# A nanobody against a Vagococcus PqqD family protein

The surface covered by this nanobody, on a PqqD family protein from Vagococcus, centred on a helix and a neighbouring strand. The helix offered a mix of hydrophobic and charged side chains, while the strand and the loop after it exposed backbone for hydrogen bonding.

Target sequence: MTTDDAQFLERVYKLSDNLHYDVAANQVTVYKSQNHWLQKLFRKLHVNIPEETKVMLDEYGSFVFQQIDGKKTVKEIGALLAQEQEEAAVHLYERLIIYLHHLETEENWLILVANPARQEHRSH

Starting nanobody: QVQLVESGGGLVQPGGSLRLSCVASGFTLDFSEVNWFRQAPGKEREFVAGVMIARNYTYYADSVKGRFTVSRDDAKNTVYLQMNSLKPEDTGVYYCKRGSLFYAQSLWGQGTQVTVSS

All structures and binding outcomes here were computed predictions, not measurements. Residues are numbered sequentially along each chain, without an antibody numbering scheme.

At the start, the binder's first two binding loops, CDR1 and CDR2, lay against the helix, with binder Glu33 forming a salt bridge to target Arg95. The third, CDR3, reached both helix and strand. Each trial mutated the working design, the best so far, and was compared with it.

## Where CDR3 meets the helix and strand

Trial 1, L101I with A104L, ranked far worse. Binder Leu101 had rested against target Arg95 and Ile98, and binder Ala104 had shared a backbone hydrogen bond with target Met56. The variant could not be placed reliably, so crowding of the strand by the larger leucine was only a possibility.

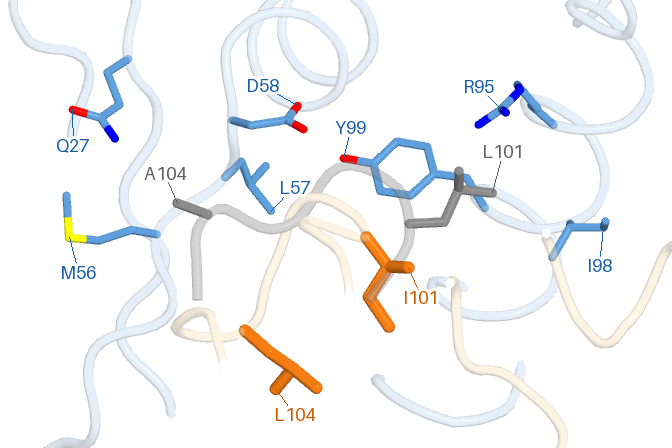
L101I and A104L overlaid on the earlier pose near target Met56, Arg95 and Ile98, with old side chains gray, new ones orange and target residues blue. Throughout, dashed lines are the polar contacts of just the one model drawn; the text counts only contacts that most of the models share.

Trial 2 paired A54P with L101I and was predicted to improve binding. Binder Ile101 kept leucine's contacts, and Pro54, like alanine, only grazed target Ile98. Elsewhere, gains included a hydrogen bond from binder Tyr57 to target Asp5 and contact between binder Met52 and target His91. Proline may have stiffened CDR2, though neither mutation was tested alone. Both entered the working design, making A104L the likelier culprit in trial 1.

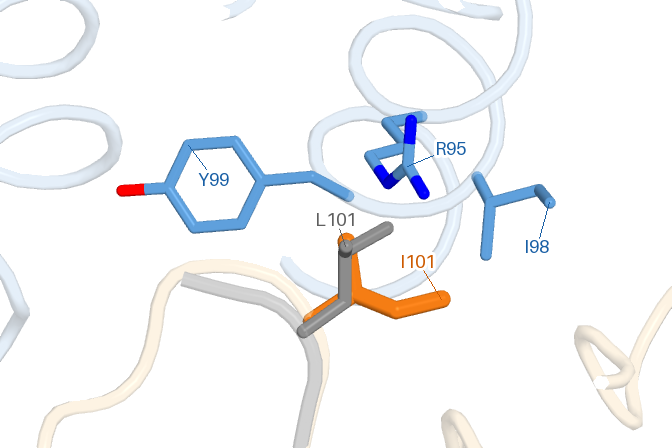
L101I beside target Arg95, Ile98 and Tyr99.

Trial 3, Y103F, ranked about the same and was not kept. Binder Tyr103 had nestled among target Val55, Leu57, Tyr99 and Leu103, hydrogen bonding to Glu107. Phenylalanine gave up that bond but added contact with target His102 and Trp109, suggesting that ring packing could make up for the hydroxyl.

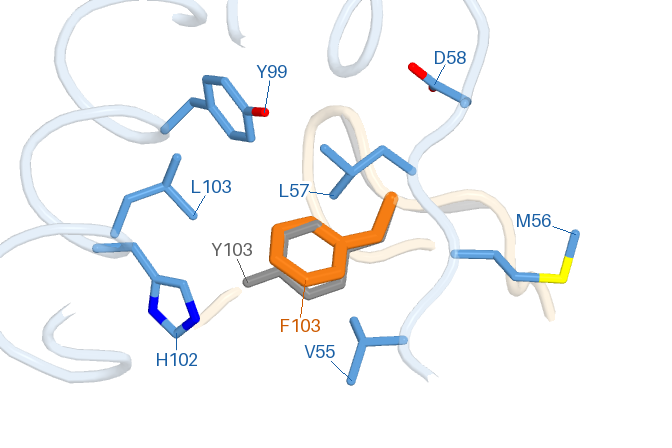
Y103F among target Val55, Leu57, Tyr99 and His102.

In trial 4, Y59I and A104P were predicted to impair binding severely. Binder Tyr59 had touched target His91, and no dependable pose emerged after the change. Proline lacks an amide hydrogen and could have broken the backbone pairing with target Met56, although the lost tyrosine may also have mattered.

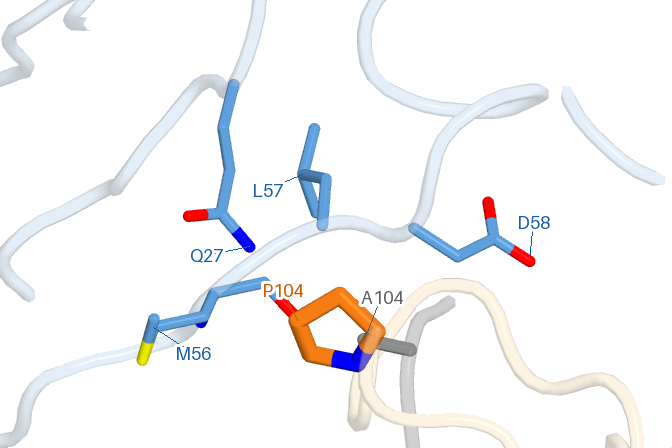
A104P beside target Met56, Leu57 and Asp58.

Trial 5, F102L with Y103T, was expected to give a much weaker binder. Binder Phe102 had contacted target Tyr60, Gly61, Leu81, Arg95 and Tyr99, while its backbone bonded to that of target Asp58. Removing adjacent rings plausibly cost too much packing, but the new contacts could not be established.

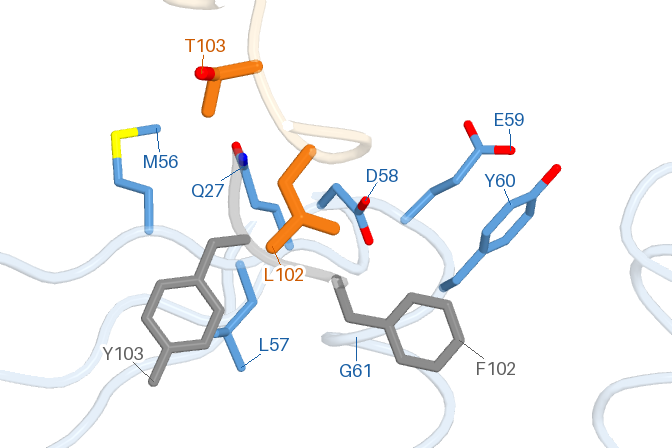
F102L and Y103T overlaid on the earlier pose near target Leu57, Asp58 and Tyr60.

Trial 6 combined E33W, F102Y, A104D and Q105I, and ranked far worse. Tryptophan could not replace the charge that binder Glu33 offered target Arg95, whereas binder Gln105 had no lasting contact to lose. With the pose uncertain, no single mutation could be blamed.

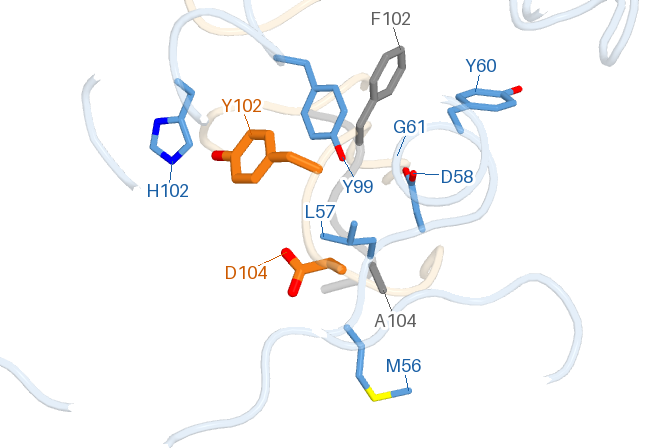
F102Y and A104D near target Met56, Asp58 and Tyr60.

F102V alone, in trial 7, was predicted to diminish binding sharply. No convincing complex formed in the prediction. Valine branches right beside the backbone, so it may have disturbed the loop shape that allowed the hydrogen bond to target Asp58.

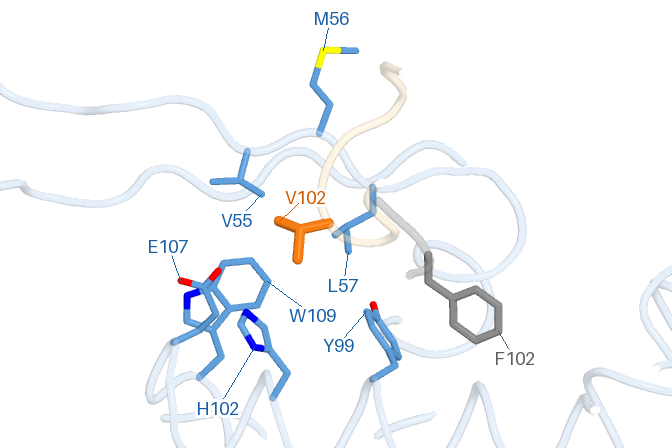
F102V overlaid on the earlier pose near target Leu57, Tyr99 and His102.

Trial 8 brought together E33M, F102M, Y103F and A104T, and ranked far worse. It removed the charge facing target Arg95 and altered the binder's stretch along the strand, leaving no trustworthy pose. Since Y103F alone had been neutral, suspicion fell on the other mutations or the combination.

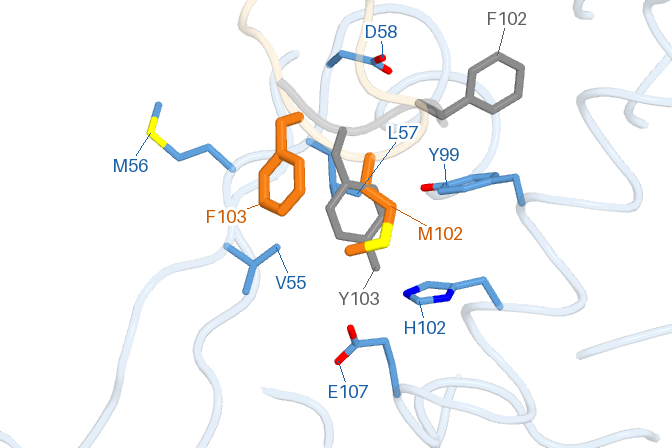
F102M and Y103F near target Leu57, Asp58 and Tyr99.

Trial 9, F102G, was predicted to boost binding and joined the working design. Glycine surrendered all of the ring's packing but kept the backbone bond to target Asp58. Binder Tyr103 gained a hydrogen bond to target His102 and contact with Trp109, while binder Tyr57 switched its hydrogen bond from target Asp5 to His91. Some helix packing by binder Met52 and Ile101 was lost. Glycine's flexibility may have let the neighbouring tyrosine settle better, a compensation that valine could not offer.

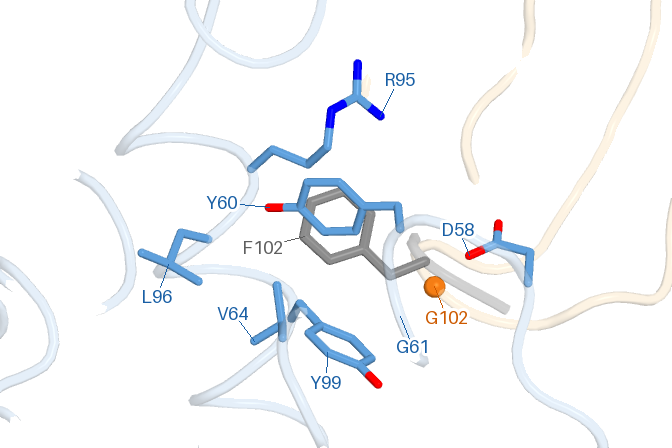
F102G near target Asp58, Tyr60, Gly61 and Tyr99.

## Around target Arg95 and Asp58

Trial 10, E33D, ranked far worse. The shorter binder Asp33 retained the salt bridge to target Arg95 but sat close to target Asp58. Repulsion between these acids may have outweighed new hydrogen bonds from binder Ser100 and Ile101, at least in this version of the nanobody.

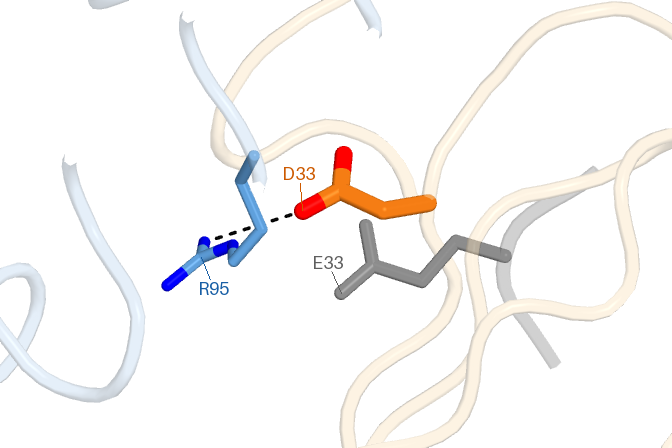
E33D beside target Arg95.

With G102K and Y103L, trial 11 was expected to be a far weaker binder. The pose shifted, and binder Lys102 formed a salt bridge with target Glu107 in place of glycine's backbone bond to Asp58. Binder Leu103 merely brushed the strand, where tyrosine had been well enclosed. The new charge pair apparently could not repay those losses.

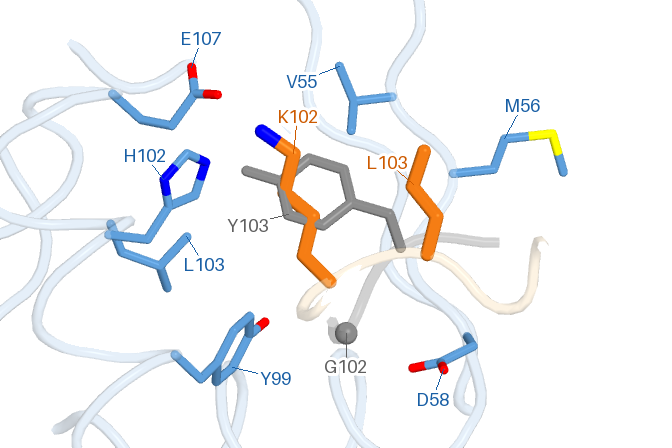
G102K and Y103L near target Asp58, His102 and Glu107.

Trial 12, Y57R with G102V, was predicted to impair binding greatly. Binder Tyr57 had lain against target His91 and Glu94. Arginine might in principle have paired with that glutamate, but there was no reliable pose to show it. Valine at binder position 102 was already suspect from trial 7.

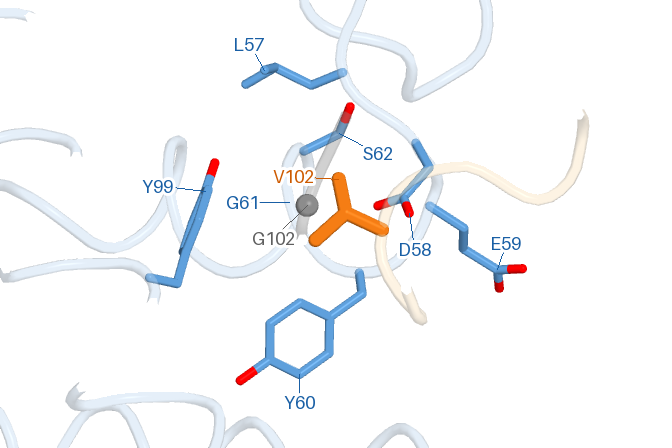
G102V overlaid on the earlier pose near target Asp58, Tyr60 and Gly61.

Trial 13 introduced F31Y, E33P, M52I and Y57V, and ranked far worse. All the replaced residues had faced the helix, with binder Phe31 on target Ile98 and His102, and binder Met52 on target Arg95 and Ile98. The variant's placement was uncertain, perhaps because it lost the salt bridge while reshaping the packing around it.

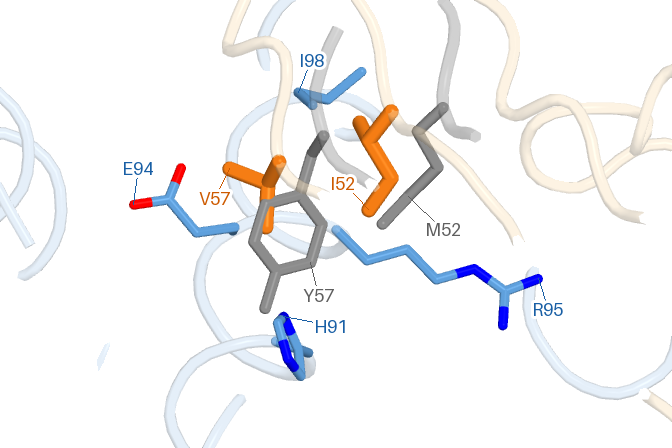
Y57V and M52I against target His91, Glu94, Arg95 and Ile98.

## The strand edge and its surroundings

Trial 14, A104D, left predicted binding essentially unchanged and was set aside. Binder Asp104 preserved the backbone bond to target Met56, added a hydrogen bond to target Gln27 and touched its Leu57 and Asp58. The extra contacts brought no evident advantage.

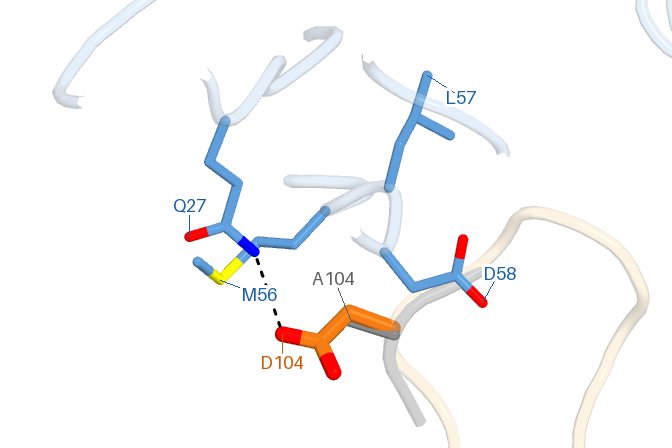
A104D beside target Gln27, Met56, Leu57 and Asp58.

Trial 15 combined E33D, M52L, A104D and Q105D, and ranked better, becoming the working design. In the binder, Leu52 kept methionine's contacts, Asp104 repeated those of trial 14, and Asp105 made no consistent contact. Binder Tyr59 gained a hydrogen bond to target Arg95, while binder Tyr57, Ile101 and Tyr103 lost some interactions.

Binder Asp33 again paired with target Arg95, now without the close approach to Asp58. That may be why a mutation so costly alone was acceptable here, but the contacts did not reveal which change produced the gain.

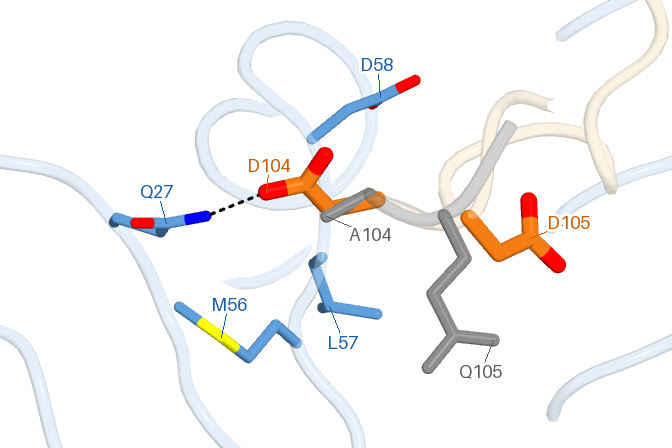
A104D and Q105D near target Gln27, Met56 and Asp58.

In trial 16, Y57W, I101L, Y103N and D104I were predicted to diminish binding steeply. No pose was credible. Asparagine was probably too small and polar for the hydrophobic site of binder Tyr103, and isoleucine's side chain could not hydrogen bond to target Gln27, though these effects were not separated.

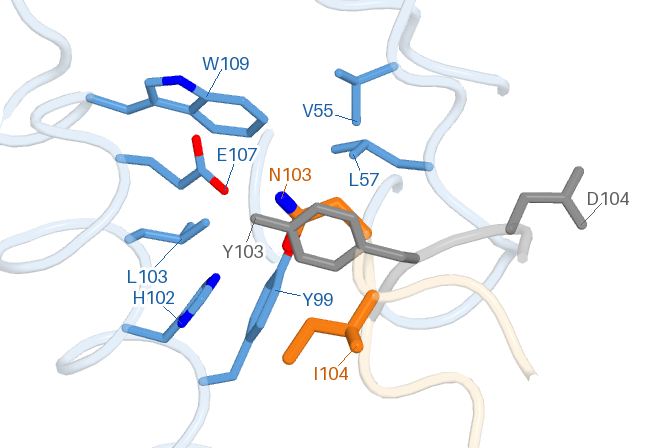
Y103N and D104I near target Val55, Leu57, Tyr99 and Glu107.

Trial 17, comprising L52V, Y59I, Y103D and D104P, ranked far worse. Its binding geometry was unresolved, but chemistry suggested several liabilities: an acid replacing the ring near target Glu107, a proline opposite target Met56, and no tyrosine at binder position 59 to bond with target Arg95.

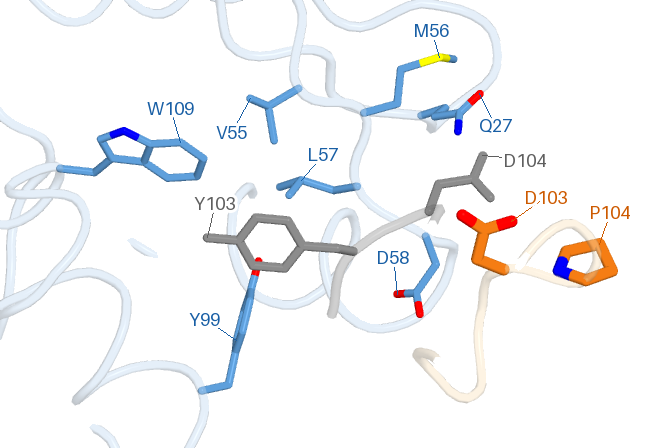
Y103D and D104P overlaid on the earlier pose near target Met56, Leu57 and Tyr99.

## The interface as a whole

The best design came from trial 15 and ranked far better than the start. It carried E33D, M52L, A54P, L101I, F102G, A104D and Q105D.

Final nanobody: QVQLVESGGGLVQPGGSLRLSCVASGFTLDFSDVNWFRQAPGKEREFVAGVLIPRNYTYYADSVKGRFTVSRDDAKNTVYLQMNSLKPEDTGVYYCKRGSIGYDDSLWGQGTQVTVSS

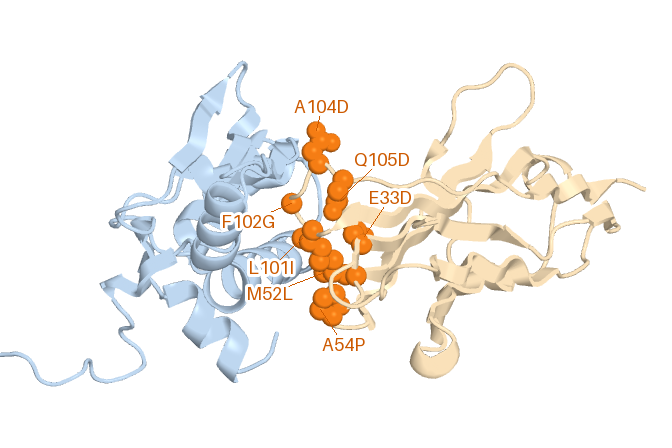
The whole final complex, with the target pale blue, the binder pale orange and side chains that differ from the start shown as orange spheres.

The predictions favored a CDR3 whose backbone paired with target Asp58 and Met56 through binder positions 102 and 104. Glycine did best at 102, ahead of phenylalanine, and either alanine or aspartate suited 104. Between them, binder position 103 favored an aromatic ring, tyrosine or phenylalanine, lodged between strand and helix.

On the helix, the favored designs placed an acid at binder position 33 against target Arg95, hydrophobic side chains at binder 31 and 52 over target Ile98, and tyrosines at binder 57 and 59 beside target His91. Binder Arg55, never varied, paired with target Asp5.

The clearest things to avoid in the binder were valine at 102 and shortening Glu33 on its own. Evidence from combined mutations also argued against removing the acid at 33, losing the ring at 103, or placing proline or a bulky hydrophobic side chain at 104.